# Mutating a Minibinder Against Gp26

The target was Gp26 from Streptomyces phage phiC31.

Target sequence: MPAPAQIFTQRDRLTLGAMGPKTQAAYVIISGWIATGRYGPGDKLPSERAMCEDLGIGRTALRQVLAKLVAEGILEVHQRSAYRVPSGMRISWVIEDHGANEATAPTIDSAAEALTAGVRSAYADEDTTTLAHILFNVVGPLRMKLVTDGRFEVERGRTWEAREGGIFVTLSPN

Starting binder sequence: MISEKDYKKLYKKIKKVEKKYKKLGYKRAGLGFSEYLSDSGIYVISVIVLWLDENGEIVDETYITLLIEDEEEQ

Folding the sequences together gives this model.
């Protein structure tokens, strides 16, 4: 029952030791499509044939990658091996003196990363000490609450809110 | 409660990430350790690592999070 809150975007890529090099590379590439928003919540991935061609791997290797991504909750498999990004969740945040933003994300881990990226962007012009403080003492706690209590509420179809250090976060089903 | 096994797992993950970022030429600026007990009773530990470039600017961060279930559940 580990939460998807572990550093899965980087860690998932690093834990592919059972796959061959080309298969590991494909896993990283497809994960990257989802992490960067090339395929967002609810989107269909290309056909298996198209992906095999694009990634330079055989169908057996591709299916290993897709099965792993489905097992990790990053993709959903539908009829006739159609793969989609889950509809996921909507995360929004309001930062005092820096404004508001929002994103949709297929998983709680990707929502946590969107929050982190947004906060980092908002504080991009601040000195290093201020940015470090925010990342350690505000974003860190928010991420811990998000990946536990936030995930719990959203999995049950409810909206969740939290506040830390001048940042207000809302998480809801998409 | 954090067990010795959990500390070793966390330390191993930190060392792996440090090796990766050292190869990229980035320096570790700081390492933070935090704990949280969720409303649903999940105990969480998190390590936050900040990475600096040659100019001393924070260019990346890593959050390593472990969720610790109640041991009586086993």
């Amino acid at each position: 029952m580990p939460a998807p809150a572990q550093i899965f975007t980087q860690r998932d890529r690093l834990t592919l030791g059972a796959m061959g090099p080309k298969t590991q590379a494909a896993y990283v590439i497809i994960s990257g499509w989802i992490a960067t928003g090339r395929y967002g919540p609810g989107d269909k991935l290309p056909s298996e044939r198209a992906m095999c061609e694009d990634l330079g791997i055989g169908r057996t290797a591709l299916r290993q990658v897709l099965a792993k991504l489905v097992a990790e909750g990053i993709l959903e498999v539908h009829q006739r091996s159609a793969y989609r990004v889950p509809s996921g969740m909507r995360i929004s945040w309001v930062i005092e003196d820096h404004g508001a933003n929002e994103a949709t994300a297929p998983t709680i881990d990707s929502a946590a990363e969107a929050l982190t990226a947004g906060v980092r962007s908002a504080y991009a012009d601040e000195d290093t000490t201020t940015l470090a403080h925010i990342l350690f003492n505000v974003v860190g706690p928010l991420r811990m609450k998000l990946v536990t209590d936030g995930r719990f509420e959203v999995e049950r179809g409810r909206t969740w809110e939290a506040r830390e250090g001048g940042i207000f976060v809302t998480l809801s089903p998409n | 409660m954090i067990s010795e096994k959990d500390y070793k797992k966390l330390y191993k993950k930190i060392k792996k990430v440090e090796k990766k970022y050292k190869k990229l030429g980035y320096k570790r600026a700081g390492l933070g350790f935090s704990e949280y007990l969720s409303d649903s009773g999940i105990y969480v530990i998190s390590v936050i690592v900040l990475w600096l470039d040659e100019n001393g600017e924070i260019v990346d961060e890593t959050y390593i999070t472990l969720l610790i279930e109640d041991e009586e559940e086993q």

All structures were predicted, and every binding outcome was computed from their interfaces rather than measured.

## Round 1: Y36->M

Y36, on the binder's first strand, lay against target M144 and K145 and hydrogen-bonded to D149. With methionine, predicted affinity was higher, and the mutant became the baseline. M36 kept the packing but lost the bond, while binder S38 and S40 gained hydrogen bonds to target D149. A flexible nonpolar chain apparently sufficed, leaving the carboxylate to the serines.

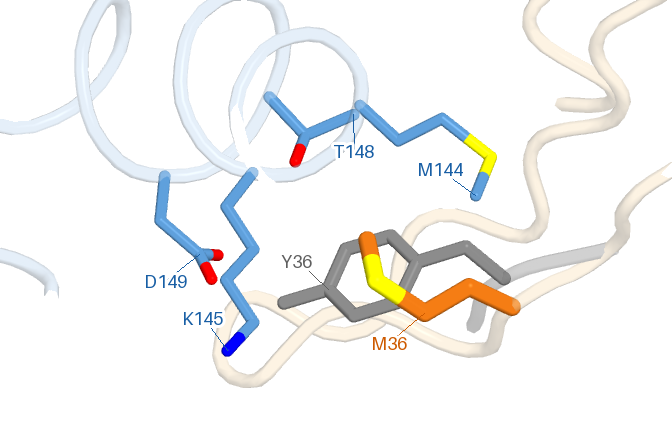
Y36->M beside target M144, K145 and D149, with the old side chain gray, the new one orange and target residues blue. The close-ups each come from a single predicted structure, whose polar contacts are dashed; the text follows the consensus of the predictions, so the two can differ.

## Round 2: Y21->Q

Binder Y21, in the helix, had no lasting contact with Gp26. Glutamine lowered predicted affinity and was discarded. It made no stable contact either, although the binder shifted and its D39 met target D149. These contacts do not explain the decline.

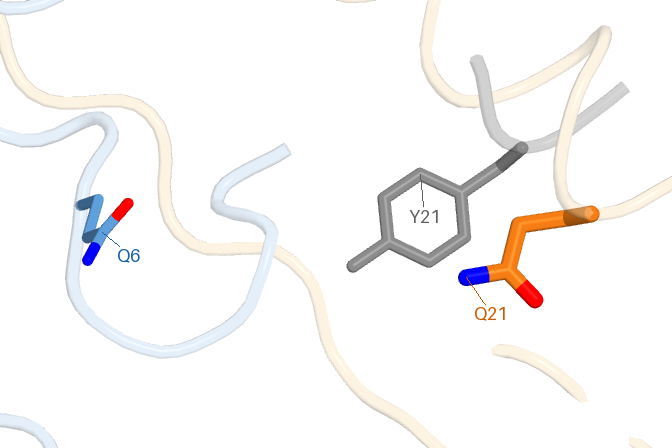
Y21->Q, shown with target Q6.

## Round 3: S34->R/L50->I/I58->L

Binder S34 touched target M144, and L50, on the second strand, touched A132, L135 and F136. Loop residue I58 rested against target T128, L131 and A132, with a backbone hydrogen bond to R120.

Predicted affinity rose, and all three mutations were kept. In a shifted pose, R34 stretched across target F136, P141 and M144, hydrogen-bonding to N137 and the F136 backbone. I50 lost target F136, while binder L58 and I48 reached L135. Binder L58 and G56 formed backbone bonds to target T128. Added hydrogen bonding and better coverage of L135 may both have helped, but no mutation was tested alone.

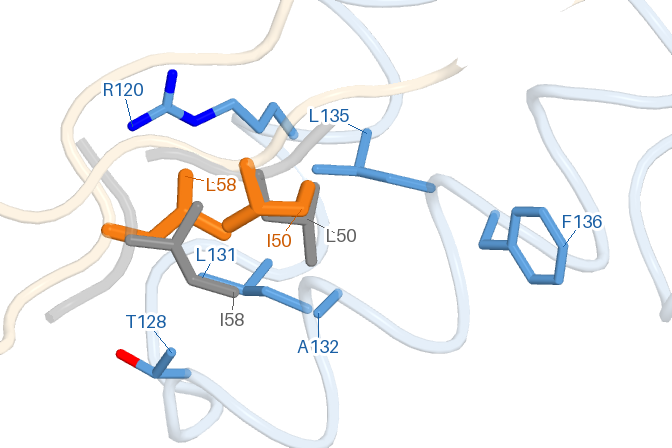
I58->L/L50->I near target T128, L131, A132, L135 and F136.

## Round 4: Y21->Q/S40->I/E57->K

In the binder's loops, S40 touched target F152 and bonded to D149 through backbone and side chain, while E57 grazed T128. Y21 still lacked a regular partner.

The combination had higher predicted affinity and became the baseline. I40 retained the backbone bond and the F152 contact; Q21 and K57 added nothing visible. As the pose moved, binder D39 settled against target D149 and S38 lost its bond there. Isoleucine plausibly suited the aromatic F152 better than serine, though its share is unknown. Y21->Q, unfavorable alone, was carried along.

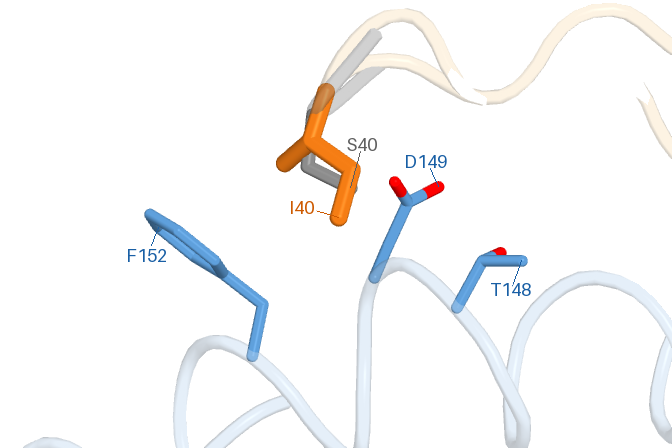
S40->I beside target T148, D149 and F152.

## Round 5: K20->I/F33->S/L52->V

Binder K20 had no consistent target contact, F33 brushed target F136, and L52 brushed T128. Predicted affinity was essentially unchanged, so the baseline stayed. The replacements were equally uninvolved, suggesting that these positions contributed little to the interface.

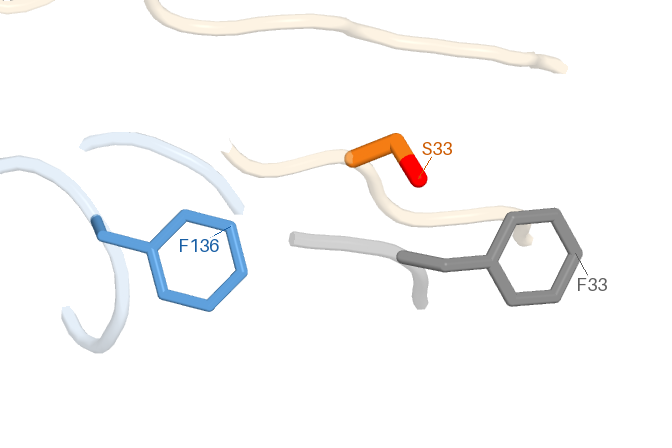
F33->S near target F136.

## Round 6: K16->V/R34->I/D39->Q

Binder K16 grazed target T15, and R34 bonded to F136 and N137. Binder D39 made a backbone bond to target D149, placing two negative charges close together.

Predicted affinity held about level, and the mutations were not retained. V16 had no regular partner, and Q39 kept the backbone bond without the repulsion. I34 covered target F136, G140, P141 and M144 without hydrogen bonds, while binder I48 lost L135. Either arginine's bonds were dispensable or gains offset losses.

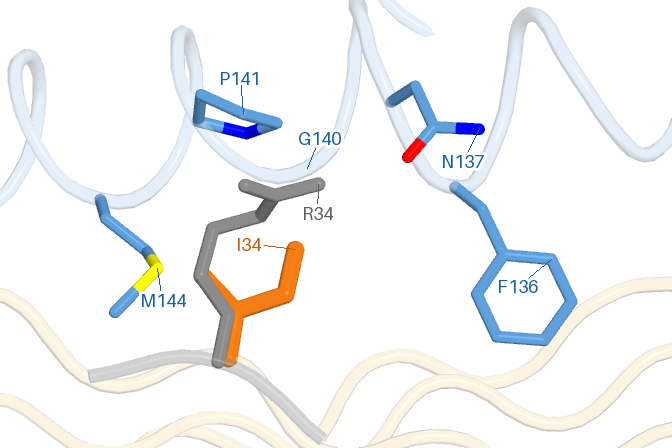
R34->I among target F136, N137, G140, P141 and M144.

## Round 7: R34->A/S46->Q/Y63->F

Binder R34 spanned target F136, P141 and M144, the last also touched by S46. Y63, on the third strand, met target V139, G140 and R143 and bonded to the L135 backbone.

The baseline remained, as predicted affinity was similar. A34 kept only M144, but Q46 bonded to the target's G140 backbone. F63 lost the hydroxyl's bond and contacted target T116, L135, V139 and R143 in a shifted pose. The new contacts may have compensated for the missing arginine.

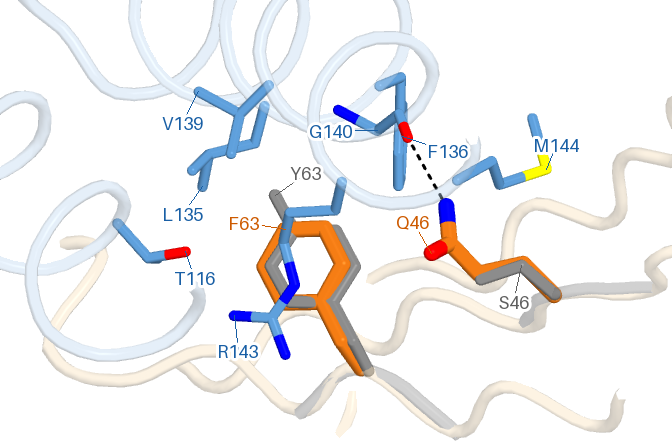
Y63->F/S46->Q with target T116, L135, V139, G140, R143 and M144.

## Round 8: R34->W/L52->Y/E69->D

Binder R34 held its bonds to target F136 and N137, L52 skimmed T128, and E69 had no lasting partner. Predicted affinity was far lower, and the set was rejected.

W34 touched only target P141 and M144. Y52 pressed against target T128, the pose shifted, and binder G56 lost its backbone bond to T128. Smaller residues had been tolerated at 34 and 52, so aromatic bulk at either position may have displaced the binder.

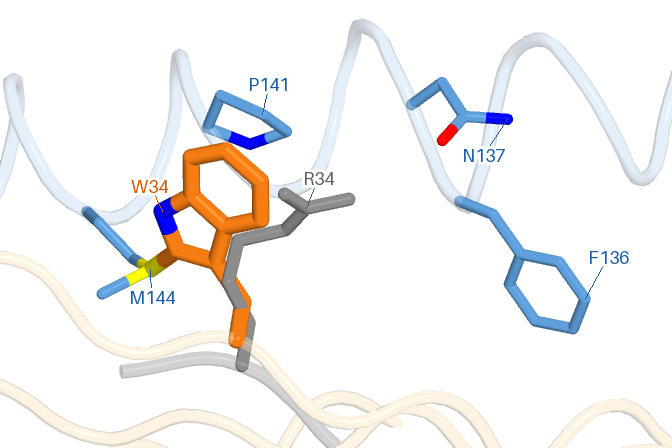
R34->W beside target F136, N137, P141 and M144.

## Round 9: E35->I/I40->R/T65->N

Binder I40 leaned on target F152 and made a backbone bond to D149; E35 and T65 only brushed target M144 and V147, respectively. These mutations lowered predicted affinity and were dropped.

R40 preserved both contacts, I35 remained marginal, and N65 settled against V147. No lost contact explains the result, although charged arginine may have suited F152 less well than isoleucine.

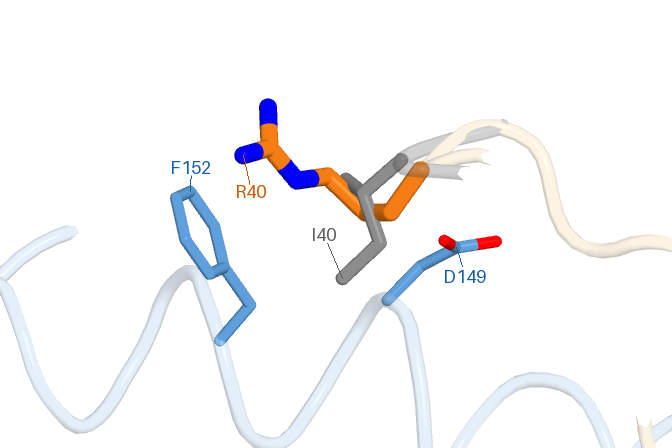
I40->R near target D149 and F152, with the old binder laid onto the new pose.

## Round 10: D39->E

Binder D39 sat against the like-charged target D149, bonded through the backbone. Glutamate left predicted affinity about the same and was not adopted. The bond and packing persisted while the close charge pairing disappeared, suggesting that the repulsion had cost little.

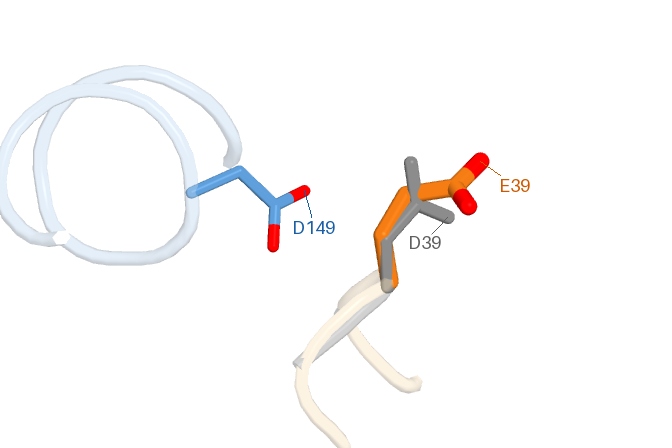
D39->E beside target D149.

## Round 11: G56->P/V59->R/L66->A

Binder G56 and V59 made backbone bonds to target T128 and R120, respectively, and L66 grazed T9. Predicted affinity fell, leaving the baseline in place.

R59 kept its bond and A66 skimmed target F8, but P56 lost the T128 bond and binder L58 lost its packing there. Proline restricts the backbone and lacks an amide hydrogen, so it may have disrupted this loop, though it was not tested alone.

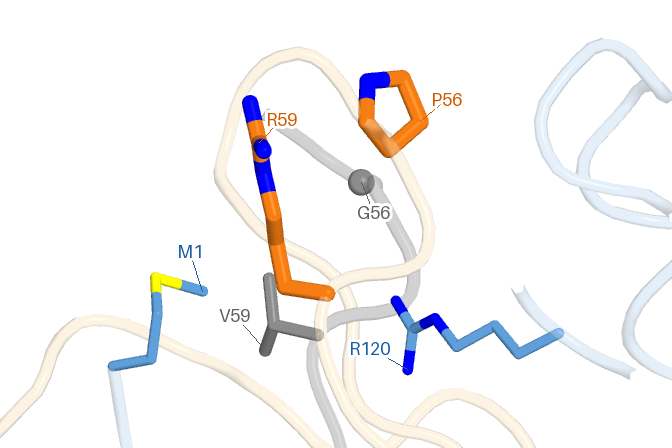
V59->R/G56->P with target M1 and R120.

## Round 12: M36->V/L66->I/E73->D

Binder M36 covered target M144 and K145, L66 lightly met T9, and E73 had no stable contact. Lower predicted affinity ruled out this set. V36 reached only M144, while neither I66 nor D73 engaged the target. Valine was probably too short to reach K145 as tyrosine and methionine had.

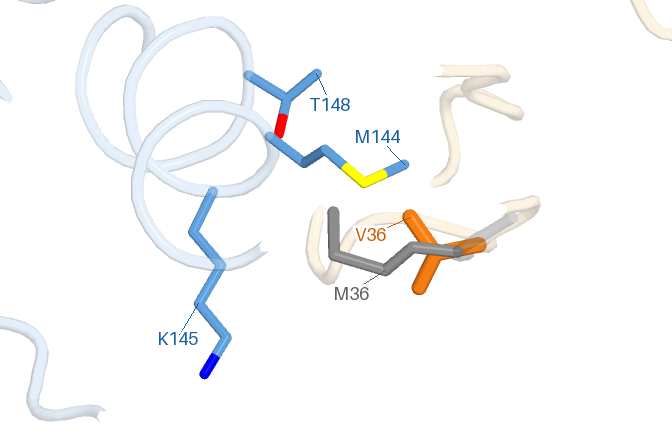
M36->V near target M144, K145 and T148.

## Round 13: K9->E/D39->K/E69->D

K9, in the binder's helix, formed a salt bridge with target D12. Binder D39 adjoined target D149, and E69 lacked a partner.

Predicted affinity scarcely moved, and the baseline stood. E9 lost the bridge, while K39 kept the backbone bond and packing without forming a bridge of its own. Opposing effects could have cancelled, but every residue tried at 39 kept that bond, suggesting that backbone mattered more than charge.

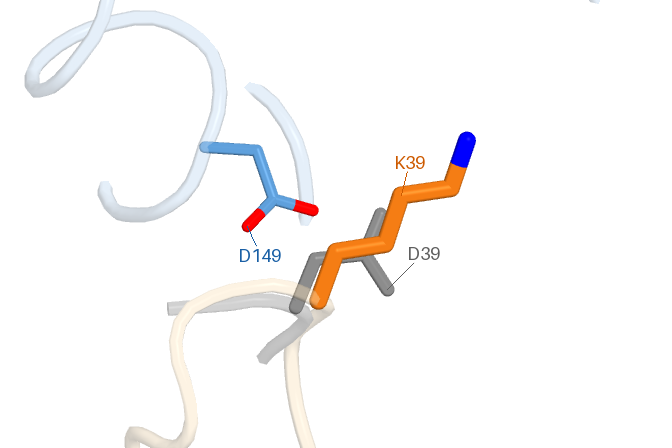
D39->K beside target D149.

## Round 14: S46->T/L58->Y/L67->R

Binder S46 touched target M144, L58 nestled among T128, L131, A132 and L135, and L67 lay against F8 and T148. The mutant had lower predicted affinity and was set aside.

T46 kept M144, whereas Y58 gained a bond to target R120 but left A132. The pose shifted, and binder V59 lost its R120 bond. R67 gave up its packing and approached the positive target R151. Crowding at 58 and repulsion at 67 are both plausible causes.

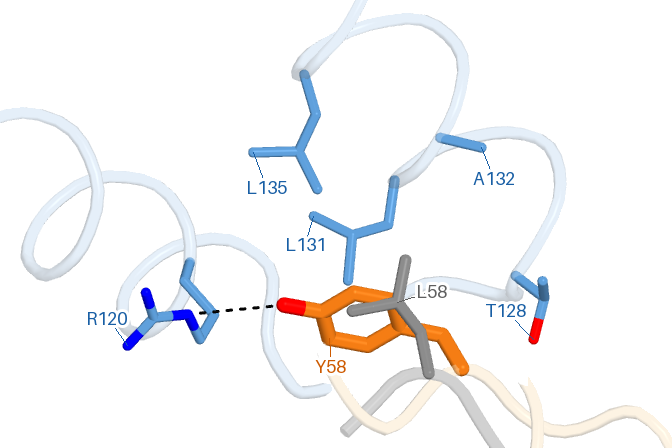
L58->Y among target R120, T128, L131, A132 and L135.

## Round 15: I48->M/E61->S/Q74->D

Binder I48 contacted target L135 and F136, while E61 touched T116 and L135 and formed a salt bridge with R120. Terminal Q74 had no regular partner.

With predicted affinity about equal, the mutations were not kept. M48 preserved the packing, S61 hydrogen-bonded to target R120, and D74 stayed unengaged; binder V59 lost its backbone bond. The salt bridge appeared replaceable in this combination.

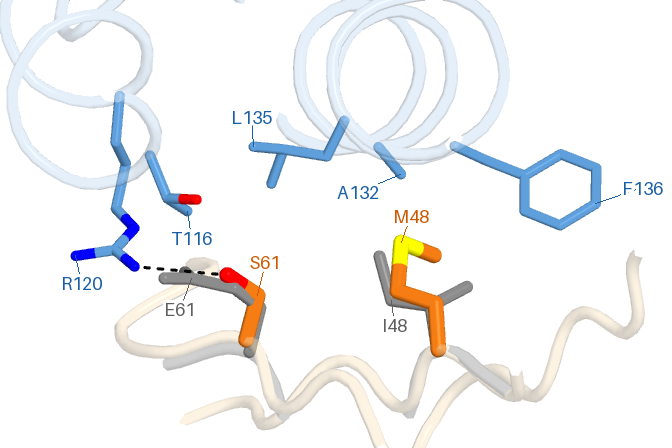
E61->S/I48->M near target T116, R120, L135 and F136.

## The final design and what Gp26 wants

The best design came from round 4 and carried Y21->Q/S34->R/Y36->M/S40->I/L50->I/E57->K/I58->L. Its predicted affinity was far higher than the starting binder's, and its interface was modelled with confidence.

Final binder sequence: MISEKDYKKLYKKIKKVEKKQKKLGYKRAGLGFREMLSDIGIYVISVIVIWLDENGKLVDETYITLLIEDEEEQ

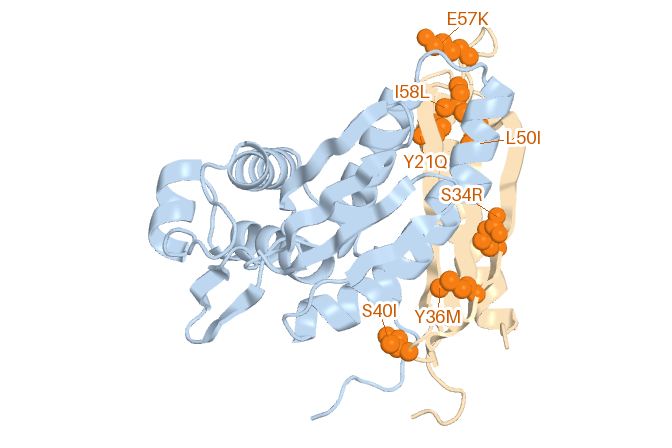
The final complex, with the target pale blue, the binder pale orange and side chains that differ from the start as orange spheres.

The predictions favor a largely nonpolar sheet laid against the target's helical surface from T128 to F152. Methionine at binder position 36, reaching target M144 and K145, has the clearest support. Combined mutations also point to isoleucine at 40 against target F152, leucine at 58 against L131, A132 and L135, and leucine at 67 against F8 and T148. Binder position 48 accepted isoleucine or methionine, and 63 accepted tyrosine or phenylalanine. Arginine at 34 made extensive contacts, but smaller residues were tolerated in combination.

The favored binder loops keep backbone bonds from 39 and 40 to target D149, and from 56 and 58 to target T128, with little preference for charge at 39. The likely mutations to avoid, each seen only alongside others, are bulky aromatics at binder positions 34, 52 and 58, valine at 36, proline at 56, and arginine at 40 or 67.